Nanobody designs against a GntR family transcriptional regulator

This site on a GntR family transcriptional regulator from Propionibacteriales posed a problem of mixed chemistry. Leucine, valine and proline lay among aspartate, glutamine and exposed backbone, so a binder had to cover nonpolar surface without leaving polar groups unpaired. All structures and binding effects here were computed, not measured.

Target sequence: MSTPAPSDLPALRLDPASALPVAEQIQVQVVDLVTSGVLPPGRRLPPVRTLAATLGVAPGTVAKAYRGLEQEGFVETAGRNGTVVADQRVEATARTRQQLRAVLQPLLDEGMSSAEVLRLVRSVLGG

Starting nanobody: DVQLVESGGGLVQPGGSLRLSCAASESISSFHAMAWYRQGPGEQRELVAVILSYGSIYYADSVKGRFTISRDNAKNMVYLLMSNLRPEDTAVYYCNRGRLGPWGQGTQVTVSS

This is the structural model for those sequences.
């Protein structure tokens, strides 16, 4: 029988003097662990209350960080399995799509047609 | 695209030491993480060590206490100092910003008596 993987996130360090909110500090550091492979796809993150106790912060702060990670495509809710690391190939594509929309949506809101937006993108790519 | 070039591999005896280097074509001070990975014959690539931009370091259990990762942002270099090398450390070693590639050619480390 195998020993279960530790539930603690290695190497998390919160800096109370930082200008970054604590939830954003958690989010950035988890992204680093996910993208490096320290937390591989399917790895279960600790429950919100567990990580909050470990870090000495409010559970709502950790919950906010987990929602941000999910919104960016780095983790996903797996029902009773809690929050798990997403497949980075799919997640990188999803995150790229989200970033691209943030750039393009204002152009559409200002009245540029989808065809015009596509021509702009093609010109940026050298077409 | 950032270019990462690994060097410093070679043939060493068990118990020996090597220092691997990773030269980046861009400033690495903007990278959130730099990592070393390795792949032995017929094996999947595995994480060896990670150094994060906030200073935290992670080692695989198999190398903990024997390997040291470091970075020199001024020289755009990441290093892996390998000590007390064992035959099972034989692999091609790669550096990267993340586990998904693209991968360079790597640098071969062979530990053999």
């Amino acid at each position: 029988m195998s020993t279960p993987a530790p539930s603690d996130l290695p190497a998390l360090r919160l800096d109370p003097a930082s200008a970054l909110p604590v939830a954003e500090q958690i989010q950035v550091q988890v992204v680093d662990l996910v993208t490096s492979g320290v937390l591989p796809p399917g790895r279960r993150l600790p429950p919100v209350r567990t990580l909050a106790a470990t870090l000495g912060v409010a559970p709502g702060t950790v919950a906010k960080a987990y929602r941000g990670l999910e919104q960016e495509g780095f983790v996903e809710t797996a029902g009773r399995n809690g929050t798990v690391v997403a497949d980075q190939r799919v997640e990188a594509t999803a995150r790229t799509r989200q970033q691209l929309r943030a750039v393009l949506q204002p152009l559409l809101d200002e009245g540029m047609s989808s065809a015009e937006v596509l021509r702009l993108v093609r010109s940026v790519l050298g077409g | 695209d950032v270019q990462l070039v690994e060097s410093g591999g070679g043939l060493v005896q068990p118990g020996g030491s090597l220092r691997l280097s990773c030269a980046a074509s861009e400033s690495i001070s903007s990278f959130h993480a730099m990592a070393w990975y390795r792949q032995g014959p017929g094996e999947q690539r595995e994480l060896v060590a990670v150094i994060l931009s906030y200073g935290s370091i992670y080692y695989a259990d198999s190398v903990k206490g024997r390997f040291t990762i470091s970075r020199d942002n001024a020289k755009n270099m990441v290093y892996l100092l390998m000590s007390n090398l064992r035959p099972e450390d034989t692999a091609v070693y790669y550096c990267n910003r993340g586990r998904l590639g693209p991968w360079g050619q790597g640098t071969q480390v062979t530990v053999s008596s």

Numbering ran sequentially along each chain, not by an antibody scheme. At the start, the binder's CDR2 loop lay against target Pro10, Gln29, Asp32, Leu33 and Val38, while its framework Tyr37 and CDR3 Arg99 hydrogen-bonded to the backbone of target Ser36 and Thr35, respectively. Mutations were always made in the best binder so far, the parent sequence.

Design 1. With proline in place of Ala33 and alanine in place of Gly101, predicted binding improved greatly. In CDR1, Ala33 had only grazed target Asp32, whereas proline rested on both Asp32 and Ser36 and may have stiffened the loop. CDR3 position 101 made no lasting contact either way. The binder shifted, bringing its Ser30 against target Gln105 and its His32 into a backbone hydrogen bond with target Arg101. Neither mutation was tested alone, and both were carried forward.

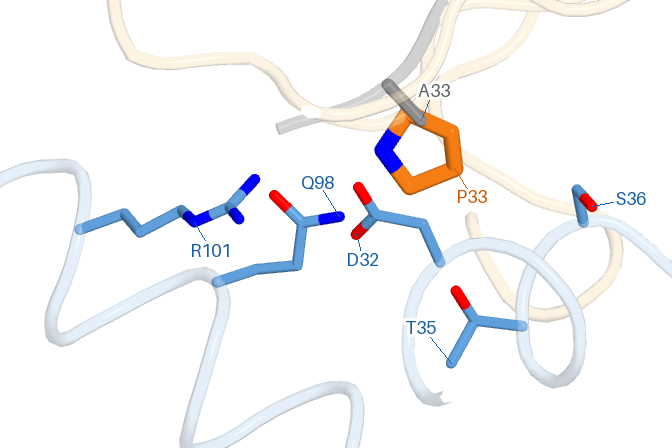
Proline (orange) in place of Ala33 (gray), with the old binder laid onto the new pose, near target Asp32, Thr35 and Ser36 (blue). Only one of the repeated predictions is pictured each time, with dashes for its possible hydrogen bonds; the description keeps to bonds found in a majority of the models.

Design 2. With tyrosine in place of Ser56 and aspartate in place of Leu100, modelled affinity seemed lower than the parent's. CDR2 position 56 traded a hydrogen bond to the target's Ala11 backbone for contact with its Arg13. In CDR3, leucine had lain against target Val90 and Glu91, but aspartate merely brushed target Gln98 in a shifted pose. A carboxylate plausibly fitted poorly beside that glutamate.

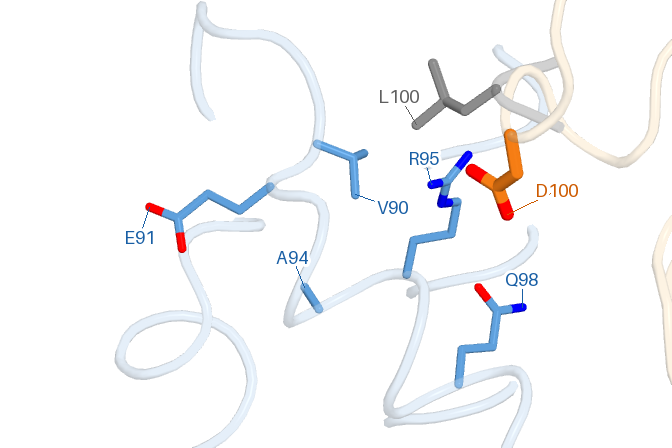
Aspartate in place of Leu100, with target Val90, Glu91 and Gln98.

Design 3. According to the model, phenylalanine in place of Pro33 likely diminished binding. The larger ring kept target Asp32 and Ser36 and added Thr35, but the binder moved, losing the Ser30 and His32 contacts from design 1 and pulling its Leu52 off target Asp32. Local gains apparently cost a better fit elsewhere.

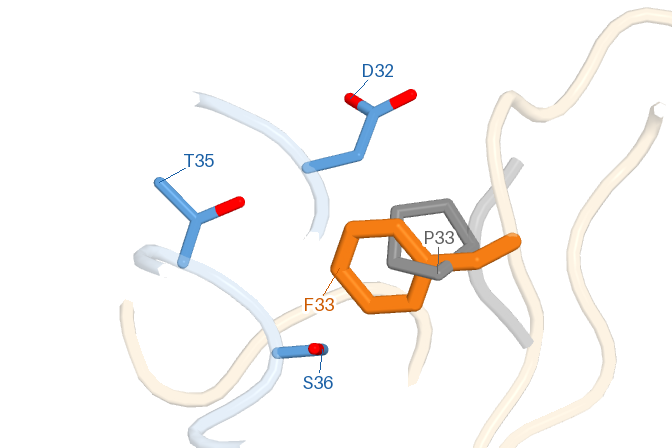
Phenylalanine in place of Pro33, with the old binder laid onto the new pose, near target Asp32, Thr35 and Ser36.

Design 4. In this model, threonine in place of Ser29, serine in place of Gly98 and proline in place of Leu100 appeared to leave the nanobody much worse at binding. The pose changed, CDR1 position 29 lost its hydrogen bond to target Asp109, and position 100 left target Val90 and Glu91. Both new CDR3 residues only skimmed target Thr35, perhaps because the loop was bent unfavorably.

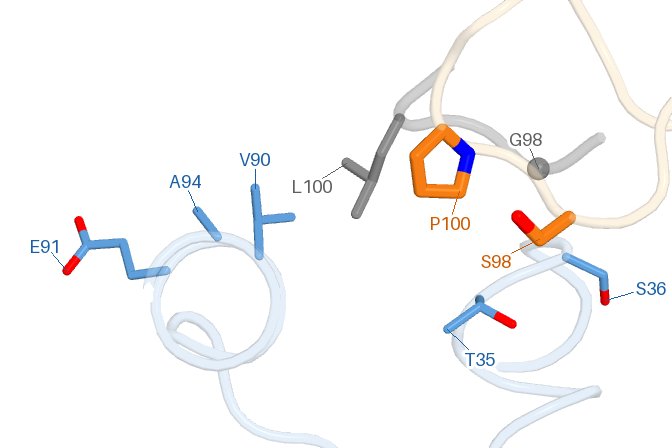
Proline in place of Leu100 and serine in place of Gly98, with target Thr35, Val90 and Glu91.

Design 5. With valine in place of Ser53 and leucine in place of Tyr54, the predicted interaction was undermined. Ser53 in CDR2 had formed backbone and side-chain hydrogen bonds with target Asp32, which valine, lacking a hydroxyl, scarcely reached. Position 54 stayed by target Arg13 and Asp15 but left Gln25 and Gln29. Depriving the aspartate of its partner was a plausible cost.

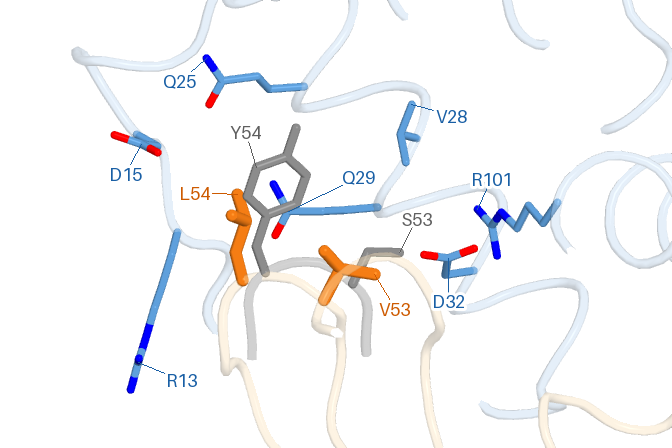
Leucine in place of Tyr54 and valine in place of Ser53, with target Arg13, Asp15 and Asp32.

Design 6. For the variant with arginine in place of Ser30, arginine in place of Leu52 and tryptophan in place of Gly98, predicted binding deteriorated sharply. No reliable pose emerged, so the new contacts were unknown. All were larger side chains, and one put a charge where leucine had covered target Asp32 and Leu33.

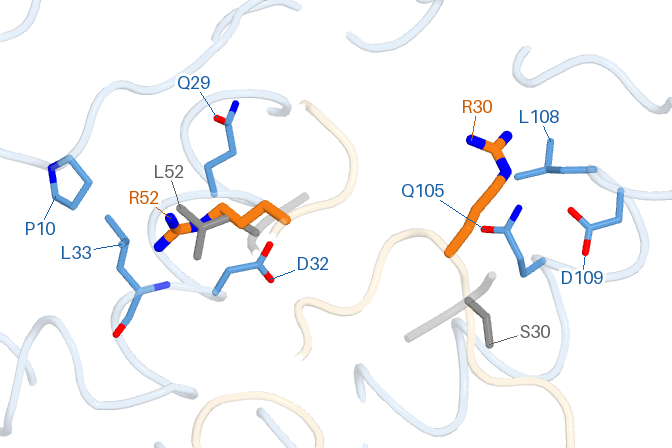
Arginine in place of both Leu52 and Ser30, laid onto the parent's pose, with target Asp32, Leu33 and Gln105.

Design 7. With valine in place of Ser27, asparagine in place of Tyr54 and arginine in place of Tyr58, computed affinity seemed far lower. The binder could not be placed with confidence. Its Ser27 had been peripheral, so the likelier losses were the rings that had met target Asp15, Gln25 and Gln29 from position 54, and target Pro10 and Val38 from position 58.

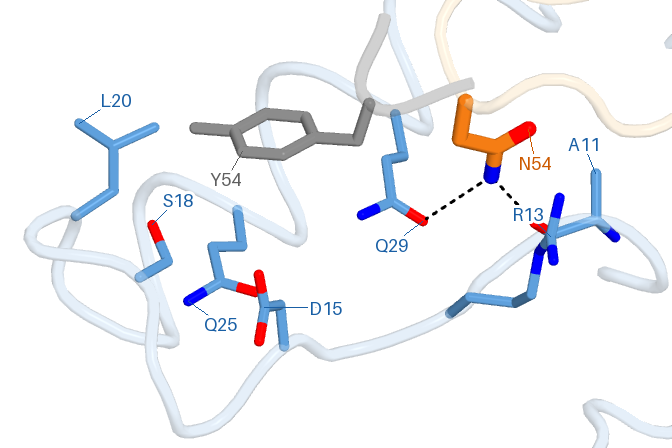
Asparagine in place of Tyr54, with target Asp15, Gln25 and Gln29.

Design 8. The model suggested that arginine in place of Ser29, alanine in place of Phe31 and arginine in place of Tyr54 likely weakened binding. Neither new CDR1 residue held a contact, and the hydrogen bond to target Asp109 vanished. Binder Arg54 gained one to target Gln25 but gave up target Arg13 and Asp15, apparently a poor exchange.

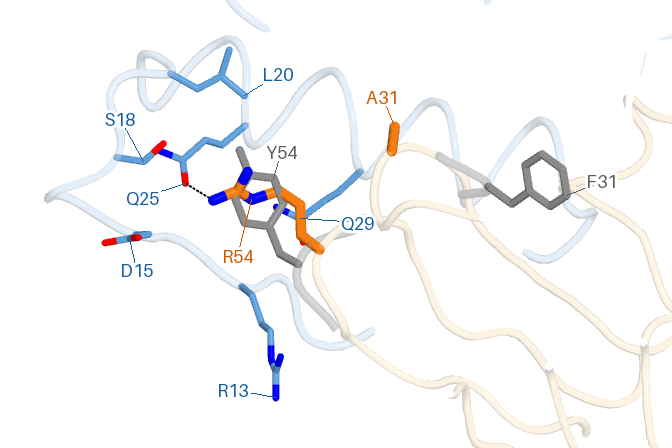
Arginine in place of Tyr54 and alanine in place of Phe31, with target Arg13, Gln25 and Gln29.

Design 9. Serine in place of Pro33, phenylalanine in place of Leu52 and tyrosine in place of Ser56 appeared to make a much poorer binder in the model. Phe52 additionally reached target Val38, and Tyr56 lay on target Pro10 and Ala11 without serine's hydrogen bond. In the altered pose, binder Ser33 was disengaged and Ser53 lost its backbone bond to target Asp32, which may have outweighed the added packing.

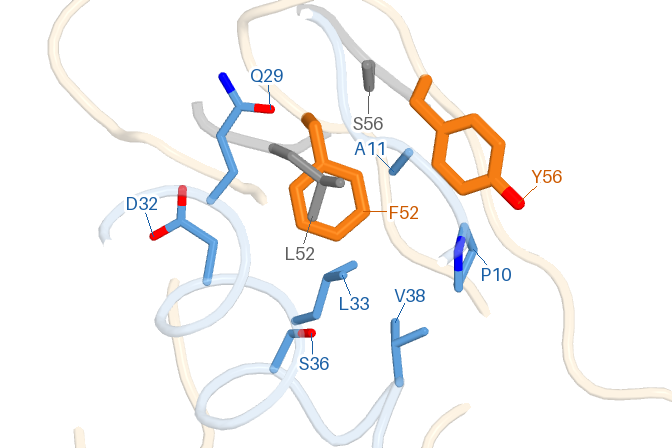
Phenylalanine in place of Leu52 and tyrosine in place of Ser56, with target Ala11, Asp32 and Val38.

Design 10. With leucine in place of Tyr54 alone, the predicted interaction was reinforced. Leucine left target Arg13 and Asp15 and settled on the target helix at Gln25, Val28 and Gln29, where valine and the glutamine methylenes probably suited a compact nonpolar group. Binder Leu52 also reached target Gln29, and Ser56 bonded to the target's Arg13 backbone, although some CDR1 contacts lapsed. This became the parent sequence, and it implicated Val53 in the result of design 5.

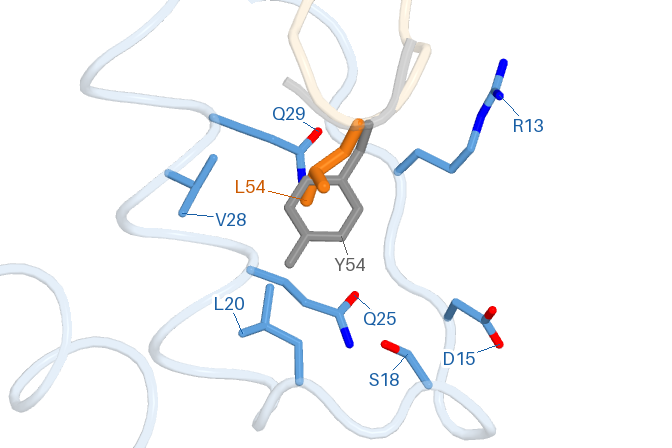
Leucine in place of Tyr54, with target Gln25, Val28 and Gln29.

Design 11. For glutamine in place of Pro33, isoleucine in place of Leu52 and histidine in place of Tyr58, computed binding deteriorated greatly. Gln33 hydrogen-bonded to target Asp32 and Thr35, Ile52 kept leucine's partners, and His58 exchanged target Val38 for Leu33. These contacts hardly explained so large a drop, though binder Leu54 also slipped off target Val28.

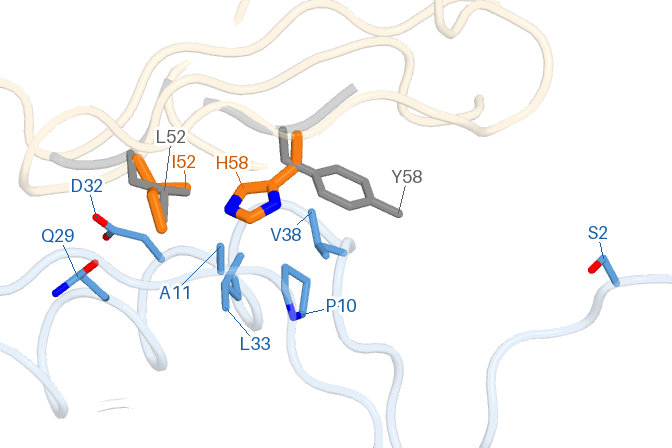
Isoleucine in place of Leu52 and histidine in place of Tyr58, with target Pro10, Leu33 and Val38.

Design 12. With isoleucine in place of both Leu54 and Leu100, predicted affinity seemed lower than the parent's. Ile54 touched target Arg13 and Gln29 but missed Gln25 and Val28, while Ile100 moved from target Glu91 to Ala94 and Gln98. Since the two side chains are isomers, shape probably mattered beyond hydrophobicity.

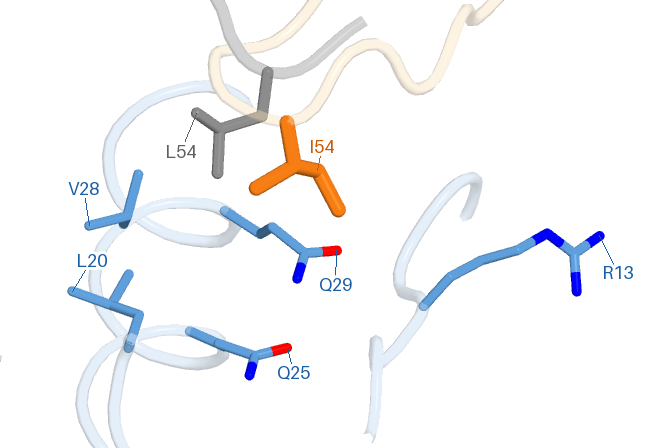
Isoleucine in place of Leu54, with target Arg13, Val28 and Gln29.

Design 13. By the model's account, threonine in place of Phe31 and phenylalanine in place of Leu54 likely diminished binding. Position 31 let go of target Arg101 and Gln105. Phe54 kept leucine's partners and added target Asp15 and Leu20, but binder Leu52 and Ser56 lost target Gln29, suggesting that the ring displaced its neighbors.

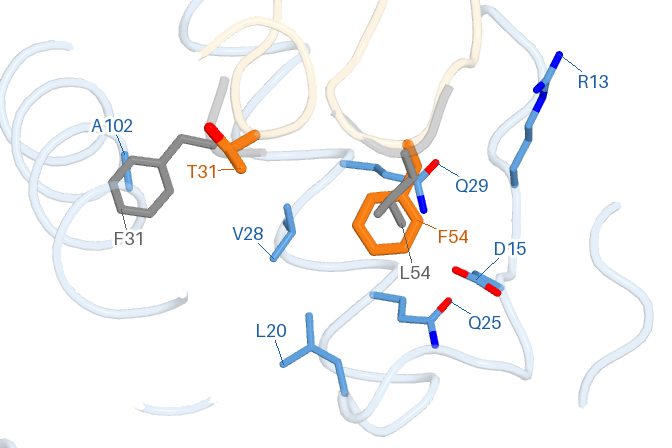
Phenylalanine in place of Leu54 and threonine in place of Phe31, with target Leu20, Val28 and Gln29.

Design 14. In this model, histidine in place of Pro33 appeared to leave binding far worse. Histidine hydrogen-bonded to target Asp32 and reached Thr35 and Ser36, yet binder Phe31, Leu54 and Arg99 parted from target Arg101, Val28 and Ser36, respectively. As in design 3, bulk here seemed to unsettle the wider interface.

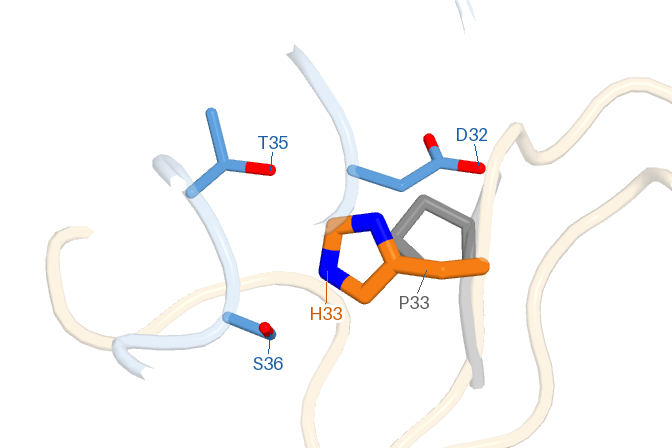
Histidine in place of Pro33, with target Asp32, Thr35 and Ser36.

Design 15. With alanine in place of Pro33, phenylalanine in place of Leu52 and aspartate in place of Leu100, the modelled interaction was severely undermined. No trustworthy pose was available to show why. Binder Pro33 and Leu52 had both rested on target Asp32, and Leu100 on the acidic target Glu91.

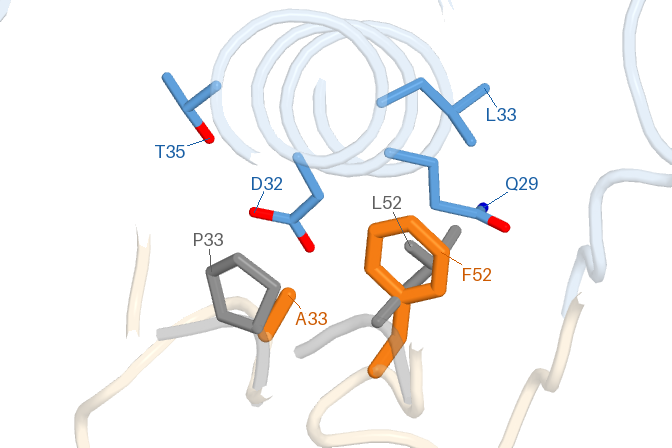
Phenylalanine in place of Leu52 and alanine in place of Pro33, laid onto the parent's pose, with target Asp32 and Leu33.

Design 16. For tyrosine in place of Leu52, asparagine in place of Leu54 and valine in place of Tyr58, expected binding deteriorated steeply. The pose was uncertain, but changing size or polarity across CDR2 plausibly spoiled its cover of target Pro10, Val28, Leu33 and Val38.

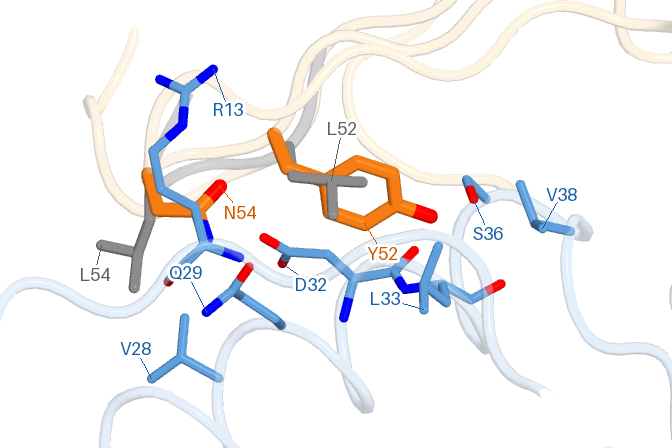
Tyrosine in place of Leu52 and asparagine in place of Leu54, laid onto the parent's pose, with target Val28, Gln29 and Leu33.

Design 17. With serine in place of Phe31, glycine in place of Ser56 and isoleucine in place of Arg99, predicted affinity seemed higher than the parent's. Position 31 released target Arg101 and Gln105, and position 56 gave up hydrogen bonds to target Arg13 and Gln29. Ile99 kept the backbone bond to target Thr35 while moving from target Ser36 to Gly37. The binder resettled with its Leu52 on target Ala11 and its Leu100 on target Gln88 and Arg89. That packing may have repaid the losses, though no single mutation could be credited. All three were kept.

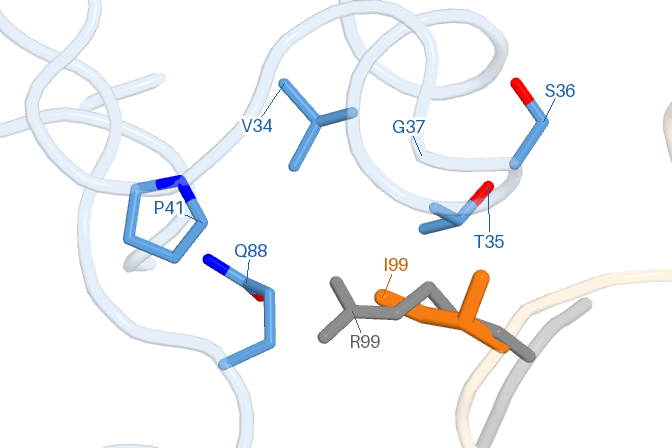
Isoleucine in place of Arg99, with target Thr35, Ser36 and Gly37.

Design 17 was the best overall, with a confidently modelled interface and far better predicted binding than the start. It carried the new residues Ser31, Pro33, Leu54, Gly56, Ile99 and Ala101.

Final sequence: DVQLVESGGGLVQPGGSLRLSCAASESISSSHPMAWYRQGPGEQRELVAVILSLGGIYYADSVKGRFTISRDNAKNMVYLLMSNLRPEDTAVYYCNRGILAPWGQGTQVTVSS

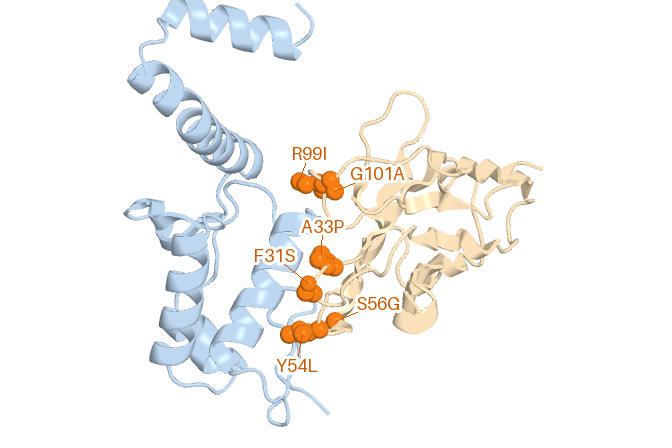
The final complex, with the target pale blue, the binder pale orange and side chains that differ from the start as orange spheres.

The predictions favored a binder fitted closely around target Asp32, with compact proline at binder position 33, leucine at 52 and a hydrogen-bonding serine at 53. They preferred leucine at 54 against target Gln25, Val28 and Gln29, and retained aromatic Tyr58 over target Pro10 and Val38. Binder Tyr37, Leu47 and Val50, never varied, met target Ser36 and Val38. In CDR3, position 99 bonded through its backbone and needed no charge, and leucine remained at 100. The predictions argued against bulk at binder position 33 and, less directly because those mutations came in groups, against replacing Leu52, Ser53, Tyr58 or Leu100. They generally disfavored larger side chains that won contacts at their neighbors' expense.